The starting design was a nanobody (VHH) directed against a DUF2642 domain-containing protein from Bacillaceae. All structures and changes in binding described here were predicted, not measured.

Target sequence, possibly a single domain of the protein: MFEETFAAELANRIGSRVEVATDNNLIEGILSNVTEDSVRVDVNGGYGGYGQNRLFISIDAINFVRFPLVA

Starting nanobody sequence: QVQLVESGGGLVQAGGSLRLSCAVSGRTDIVESVGWFRQAPGKEREFVAGIYLLLGGTYVADSAKGRFTISRDNAKNSVYLQMDSLKPEDTALYYCAAAKVLFRRPGGSASEYDYWGQGTQVTVSS

A model of the two together, with the target as the first chain:
């Protein structure tokens, strides 16, 4: 199943900076976890000042992921 | 930036086989996905098969499922499309294309593929 291989490709890159594209959003952050049906992206600058916002994005909602190069 | 060169096309009788090759050169480090597309006369370009370059996950479109296999050779920076049980309907100009993104669905829009080869003709006679 292609979606299983998509999740496996993402899981191999946990810890990387990502751009996750959905129909209406482009989410930028650190890919911190991957399951078979969702990803977790930690986004800097969350309210409250104590940590990152954690976003859980359904894999079904993802159109593509980009891995920006970091200098 | 990234260059793609297809080869292996030709004339083959129905039921025959061909193996297409796509040599990827240049900035190969930025390529996440490679896909094969085809365009028959009077039709729109259609996705045939795709592969993720890191782990090698693959997808083949329904029209080619069970007959075509996509694979890669990382040492040669090449992607292959093995086409078996060819039908006259498979006659088309076949393109390989590369994208800088990991598609959830490998048949993403052709406009999201950044680099294209010039195509190799496959002709299947009855």
């Amino acid at each position: 199943m292609f979606e299983e291989t998509f999740a496996a490709e993402l899981a191999n890159r946990i810890g990387s900076r990502v751009e996750v594209a959905t129909d209406n959003n482009l989410i930028e952050g650190i890919l911190s976890n991957v399951t078979e049906d969702s990803v977790r992206v930690d986004v800097n600058g969350g309210y409250g000042g104590y940590g990152q916002n954690r976003l859980f994005i359904s894999i079904d909602a993802i159109n593509f992921v980009r891995f920006p190069l970091v200098a | 930036q990234v260059q793609l060169v297809e080869s292996g096309g030709g004339l083959v009788q129905a039921g025959g086989s061909l193996r297409l090759s796509c040599a990827v050169s240049g900035r190969t480090d930025i390529v996440e996905s490679v896909g094969w597309f085809r365009q028959a006369p009077g039709k729109e370009r259609e996705f045939v098969a795709g592969i993720y370059l890191l782990l090698g996950g693959t997808y083949v479109a329904d029209s080619a499922k069970g007959r075509f296999t996509i694979s890669r050779d990382n040492a040669k920076n090449s992607v292959y499309l093995q086409m078996d049980s060819l039908k006259p309907e498979d006659t088309a100009l076949y393109y390989c294309a590369a994208a800088k993104v990991l598609f959830r669905r490998p048949g993403g829009s052709a406009s999201e593929y950044d680099y294209w080869g010039q195509g190799t003709q496959v002709t299947v006679s009855s």

Residues are numbered sequentially along each chain, not by an antibody scheme. The nanobody lay across the target's N-terminal helix and a neighbouring strand. From CDR2, Tyr52, Leu54, Leu55 and Tyr59 covered the helix between target Phe2 and Asn12, while Glu32 in CDR1 formed a salt bridge with target Arg13. In CDR3, Leu102 and Arg104 made backbone hydrogen bonds with the strand, Val101 and Glu112 rested against target Phe64, and Pro106 met target Phe2.

## Candidate 1: CDR2 and CDR3

Y52R+L55F+R105L+E112L produced a large rise in predicted affinity over the starting design. Arg52 kept the tyrosine's contacts with target Phe2, Phe6 and Glu9 and added hydrogen bonds to Thr5 and the Phe2 backbone. Phe55 reached target Thr5 in place of Asn12, and Leu105 settled against target Glu3, which the arginine had only grazed. Leu112 offered target Phe64 a nonpolar partner, plausibly a better match than glutamate. Binder Thr58 and Phe103 also engaged target Phe2. No mutation could be credited alone, and all were carried forward.

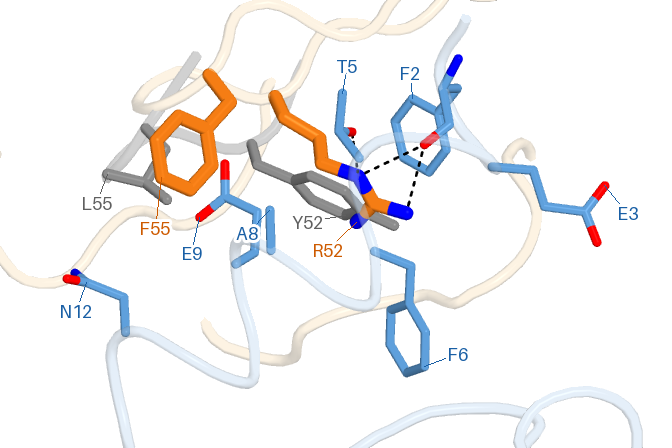
Y52R and L55F beside target Phe2, Thr5, Ala8 and Glu9, with old side chains in gray, new ones in orange and target residues in blue. These views use one predicted model apiece and draw its polar contacts as dashes; the text counts only contacts that most of the models share.

## Candidate 2: position 100

The effect of K100F on modelled target engagement was a reduction relative to the best design so far. Neither lysine nor phenylalanine at this CDR3 position touched the target consistently, so the contacts did not explain the loss. Lys100 was retained.

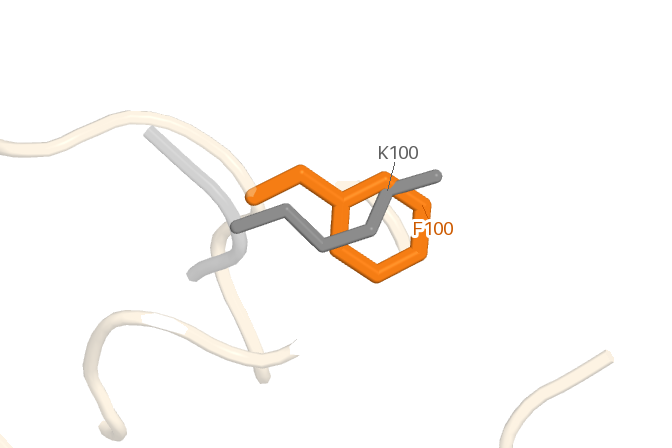
K100F, with no target residue near enough to be drawn.

## Candidate 3: positions 55, 58, 104 and 112

The binder bearing F55D+T58E+R104H+L112F was predicted to bind far more weakly and could not be placed reliably on the target. Arg104 had formed a salt bridge with target Glu3 and hydrogen bonds to the backbone of Ile59, Asp60 and Ile62, a network that the shorter histidine would struggle to span. The new acids may also have been repelled by the acidic helix. The causes could not be separated, and the set was discarded.

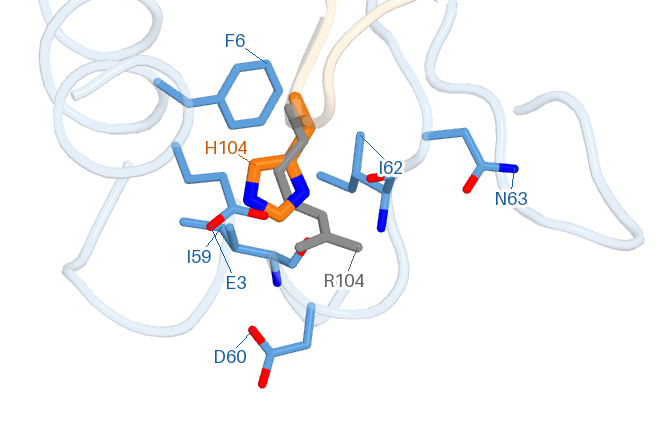
R104H with target Glu3, Phe6, Ile59, Asp60, Ile62 and Asn63.

## Candidate 4: positions 52, 55, 105 and 109

R52Y+F55L+L105R+S109P left predicted affinity about level with the best design so far. Restoring the original residues at 52, 55 and 105 cost the hydrogen bonds from position 52, several contacts with target Phe2 and the contact between 105 and target Glu3. Position 109 stayed clear of the target. Because Leu112 remained, it may have supplied much of the earlier gain, although Pro109 confounded that inference. The candidate was not adopted.

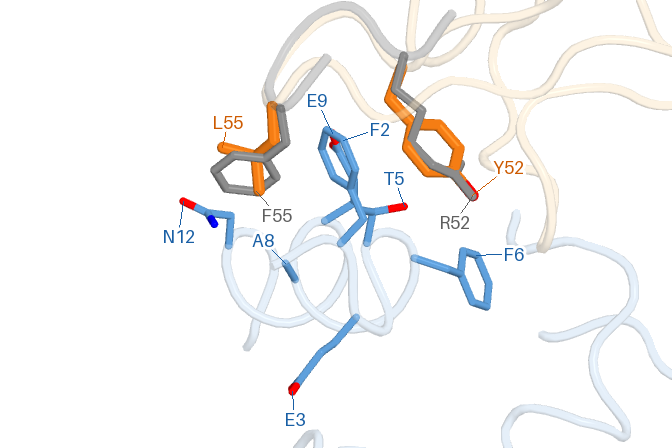
R52Y and F55L beside target Phe2, Thr5, Phe6, Ala8 and Glu9.

## Candidate 5: positions 52 and 112

With R52M+L112V, computed engagement fell sharply, and no dependable binding mode emerged. Methionine could not donate the hydrogen bonds that Arg52 had made to target Thr5 and Phe2, and valine may have been too short to reach target Phe64. Either could have been responsible, and neither was kept.

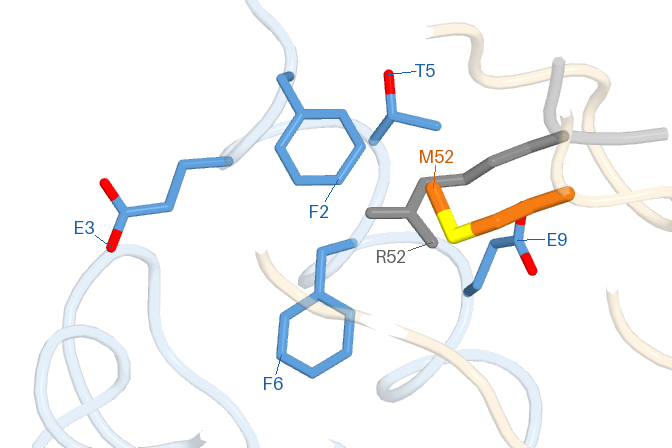
R52M with target Phe2, Glu3, Thr5, Phe6 and Glu9.

## Candidate 6: positions 104 and 106

The nanobody carrying R104S+P106S was expected to hold the target far less well, and its placement was uncertain. Serine lacked the reach and charge with which Arg104 had linked target Glu3 to the backbone around Asp60. Removing Pro106 took a nonpolar ring away from target Phe2 and may have loosened CDR3. Both mutations were dropped.

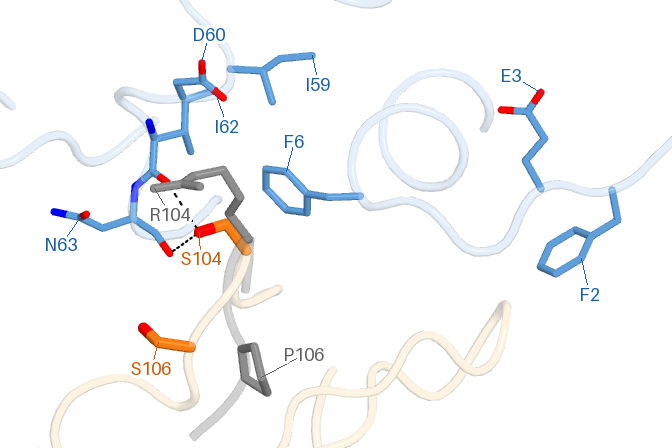
R104S and P106S near target Phe2, Glu3, Phe6, Ile59, Asp60 and Ile62.

## Candidate 7: positions 103 and 104

F103P+R104K caused a large drop in predicted affinity. Pro103 still touched target Phe2, and Lys104 preserved the hydrogen bonds to the target backbone, but the salt bridge with target Glu3 disappeared. Lysine's compact amino group may have been unable to serve both sites as the broad guanidinium had, although proline could equally have strained the loop. The pair was set aside.

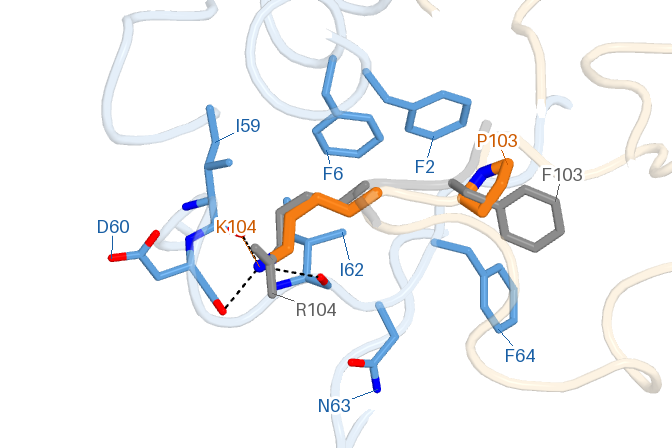
F103P and R104K with target Phe2, Phe6, Ile59, Asp60, Ile62 and Asn63.

## Candidate 8: position 103

F103L improved modelled engagement relative to the best design so far and was carried forward. Leucine lay against target Phe2 as phenylalanine had, while binder Leu54 lost its contact with target Asn12. The contacts gave no clear reason for the gain, though a smaller hydrophobic side chain may have fitted more comfortably.

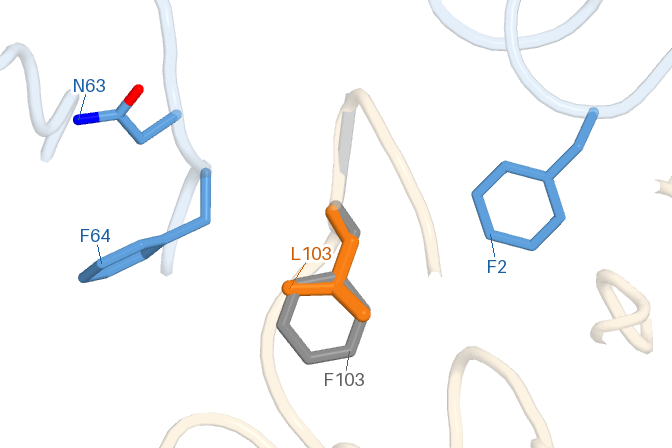
F103L beside target Phe2, Asn63 and Phe64.

## Candidate 9: positions 50 and 58

The binder bearing G50R+T58V was predicted to bind much more weakly. Gly50 had only brushed target Phe2, and Arg50 found no lasting partner, while Val58 lacked the threonine's backbone hydrogen bond to Phe2. Binder Ser33 and Arg52 also ceased to lie against that residue. A new salt bridge from Arg52 to target Glu9 apparently did not compensate, and the mutations were rejected.

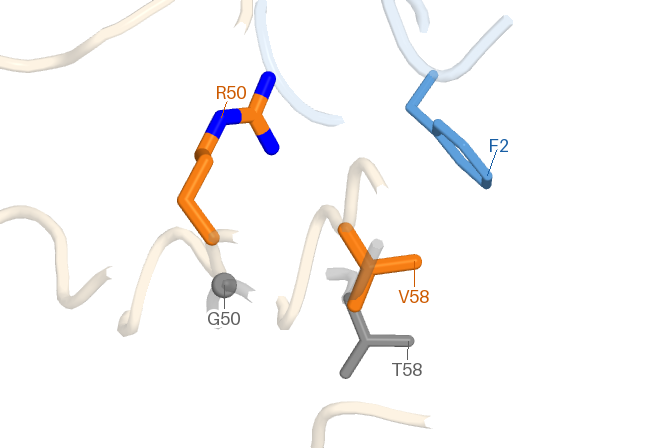
G50R and T58V near target Phe2.

## Candidate 10: position 52

R52G lowered predicted affinity substantially and was not retained. Glycine gave up the arginine's hydrogen bonds and its contacts with target Phe2, Phe6 and Glu9, and binder Ser33 and Thr58 lost their hold on Phe2. Since tyrosine had been tolerated in candidate 4, the position appeared to need a large side chain covering the helix, perhaps aided by a polar tip.

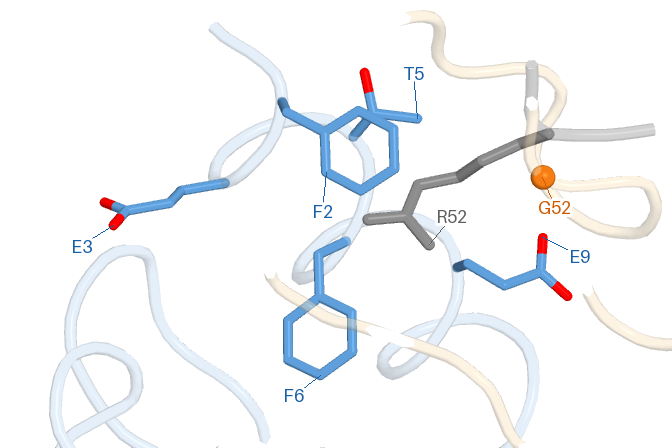
R52G with target Phe2, Glu3, Thr5, Phe6 and Glu9.

## Candidate 11: positions 50 and 55

The effect of G50E+F55L on computed engagement was an improvement, and this candidate became the best design so far. Glu50 rested against target Phe2, whereas binder Tyr59 lost its contact there. Leu55 kept the contacts with target Ala8 and Glu9, including the backbone hydrogen bond, but not that with Asn12. Filling the space beside Phe2 was a plausible source of the gain, although G50E was not tested alone.

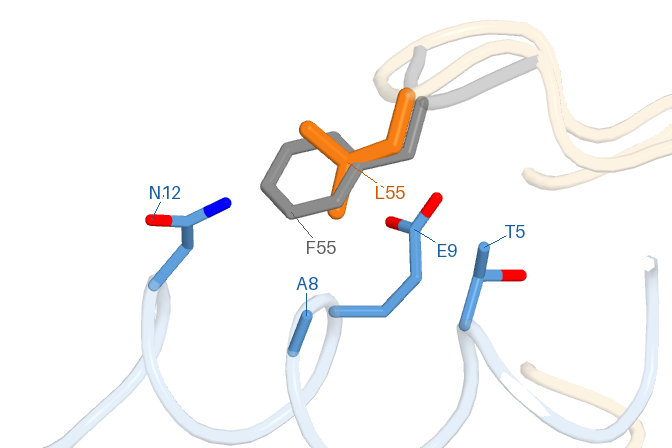
F55L beside target Thr5, Ala8, Glu9 and Asn12.

## Candidate 12: positions 55 and 102

The nanobody carrying L55R+L102R was expected to bind far less well, and no reliable complex was obtained. Leu55 had lain on the helix at target Ala8 and Glu9, whereas Leu102 had occupied a largely hydrophobic pocket lined by target Phe6, Leu10 and Phe67. Burying a charge there was the likelier cause. Both leucines were kept.

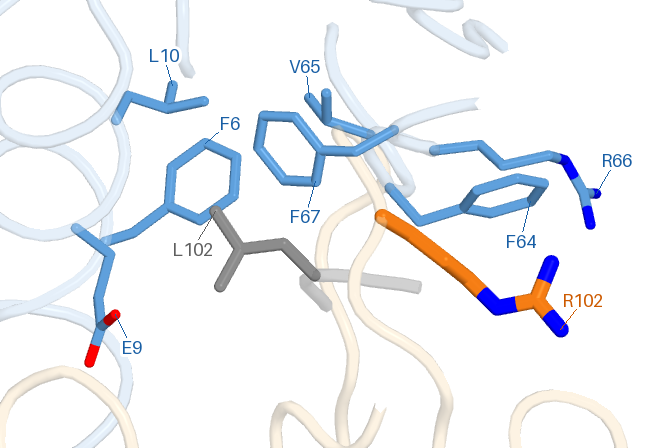
L102R, with the variant laid onto the earlier design's pose, among target Phe6, Glu9, Leu10, Val65 and Phe67.

## Candidate 13: position 101

V101R brought a steep decline in predicted affinity and was discarded. Valine had sat against target Phe64 and Arg66, but arginine only skimmed Val65 and Arg66, perhaps hindered by its length and by like charge. Binder Leu103 also lost target Phe2, and Arg104 its salt bridge with target Glu3, suggesting that CDR3 had shifted.

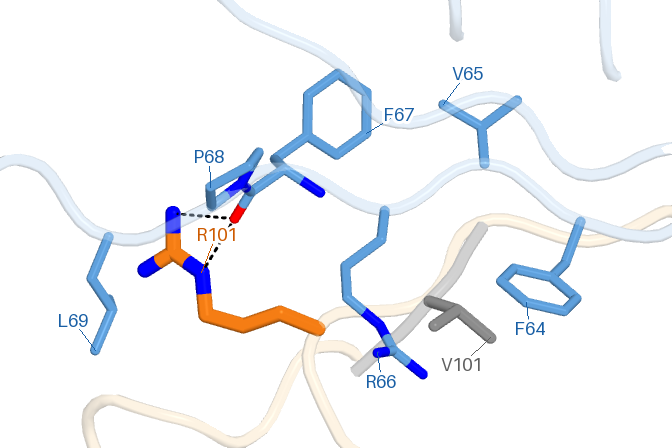
V101R near target Phe64, Val65, Arg66 and Phe67.

## Candidate 14: position 55

With L55R, modelled engagement was comparable to that of the best design so far, and Leu55 stayed. Arginine preserved the contacts with target Ala8 and Glu9 and added a hydrogen bond to Asn12, to no evident advantage. This tolerance pointed to L102R as the main cause of the loss in candidate 12.

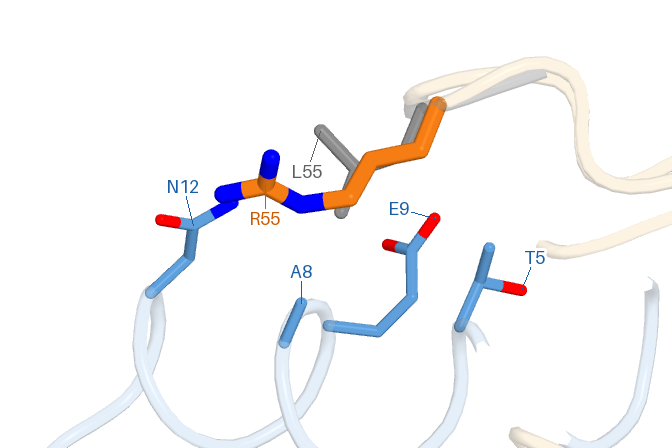
L55R beside target Thr5, Ala8, Glu9 and Asn12.

## Candidate 15: position 102

The binder bearing L102F was predicted to hold the target far more weakly. Phenylalanine kept the leucine's contacts and its backbone hydrogen bond to target Val65, and also pressed against that residue, while binder Leu55 lost target Ala8. The contacts alone did not explain so large a loss, but the rigid ring may have overfilled the pocket. Leu102 was retained.

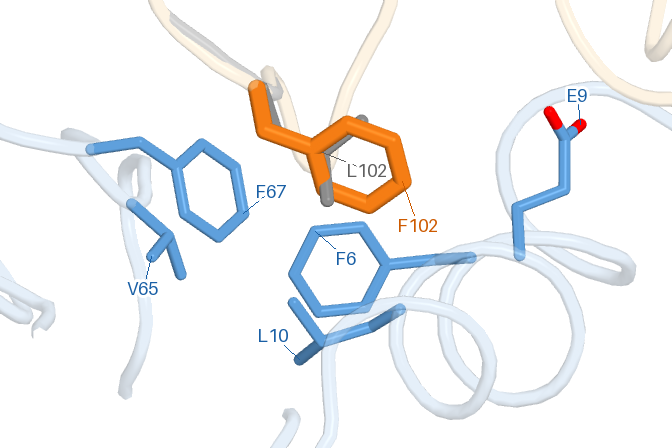
L102F among target Phe6, Glu9, Leu10, Val65 and Phe67.

## Candidate 16: positions 55 and 104 to 106

L55G+R104K+L105H+P106G reduced predicted affinity greatly. Lys104 again lacked the salt bridge with target Glu3, although His105 formed a hydrogen bond to that residue. Gly55 kept only its backbone hydrogen bond to target Glu9, Gly106 scarcely reached target Phe2, and binder Ser33 and Thr58 lost Phe2 as well. The loss may have been cumulative, and none of the mutations was adopted.

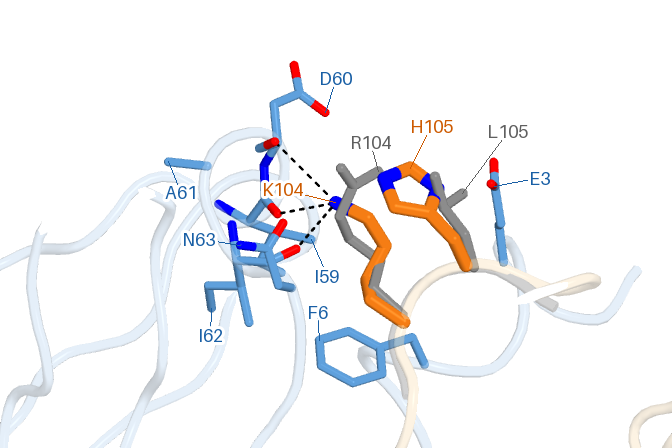
R104K and L105H with target Glu3, Phe6, Ile59, Asp60, Ile62 and Asn63.

## Candidate 17: position 101

The effect of V101I on computed engagement was a large reduction, so Val101 remained. Although only slightly bigger, isoleucine lost target Phe64 and merely grazed Val65 and Arg66. Binder Ile30 gained target Leu69, while Ser33, Glu50 and Arg52 lost interactions with target Phe2, suggesting a displaced nanobody. Together with V101R, this implied little room beyond a valine.

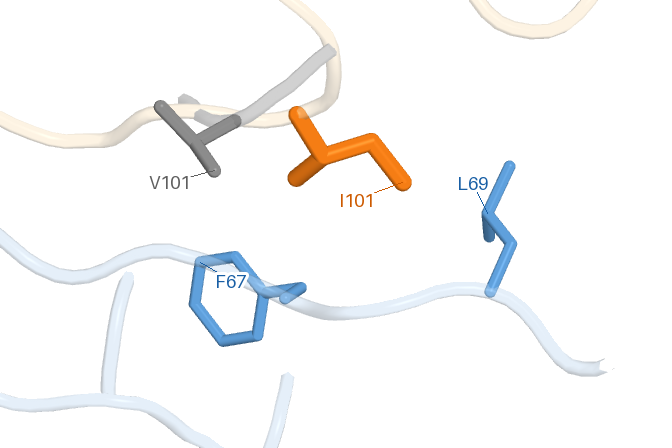
V101I, with the old binder laid onto the new pose, near target Phe67 and Leu69.

## Candidate 18: positions 52 and 55

The nanobody carrying R52Y+L55K was expected to bind much less well and was not kept. Tyr52 lost the arginine's hydrogen bonds and its contact with target Phe2, as binder Ser33 and Glu50 also parted from that residue. Lys55 exchanged target Ala8 for Asn12. Because Tyr52 and a positive charge at 55 had each been tolerated before, the loss may have reflected their combination or the presence of Glu50.

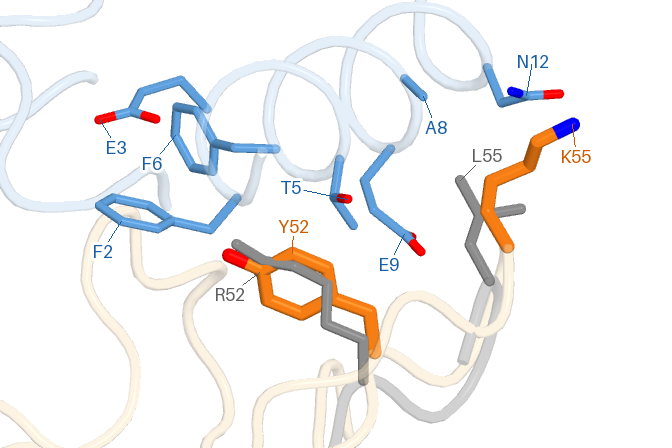
R52Y and L55K beside target Phe2, Thr5, Phe6, Glu9 and Asn12.

## The final design and the target's preferences

Candidate 11 was the best design overall. It differed from the start by G50E+Y52R+F103L+R105L+E112L and was predicted to bind far better, with a confidently modelled interface.

Final sequence: QVQLVESGGGLVQAGGSLRLSCAVSGRTDIVESVGWFRQAPGKEREFVAEIRLLLGGTYVADSAKGRFTISRDNAKNSVYLQMDSLKPEDTALYYCAAAKVLLRLPGGSASLYDYWGQGTQVTVSS

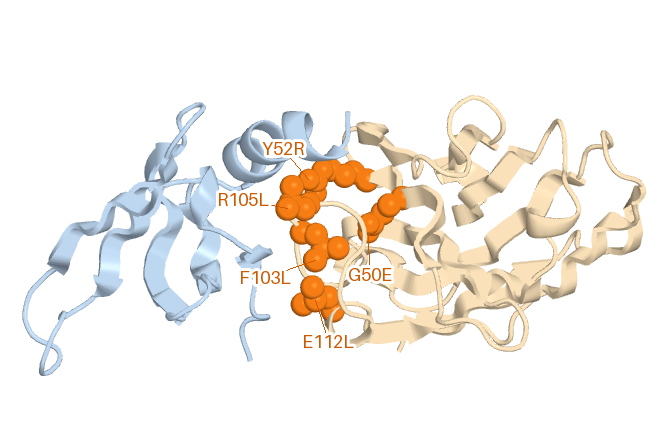
The final complex, with the target in pale blue, the binder in pale orange and side chains that differ from the start as orange spheres.

The predictions favored a closely fitted CDR3, with valine at 101 against target Phe64 and Arg66, and leucine at 102 in the pocket of target Phe6, Leu10 and Phe67. They also favored arginine at 104, linking target Glu3 to the backbone from Ile59 to Ile62, although that residue was never changed alone. Leucine at 112 appeared to suit target Phe64.

On the helix, the models favored a large, hydrogen-bonding residue at 52, preferably arginine, and close enclosure of target Phe2 by binder Glu50, Leu103 and Pro106, with a backbone hydrogen bond from Thr58. Position 55 was more permissive, accepting leucine, phenylalanine or arginine. The changes to avoid, on these predictions, were larger or charged side chains at 101 and 102, glycine at 52, phenylalanine at 100, any replacement of Arg104, and combinations that drew the nanobody away from target Phe2.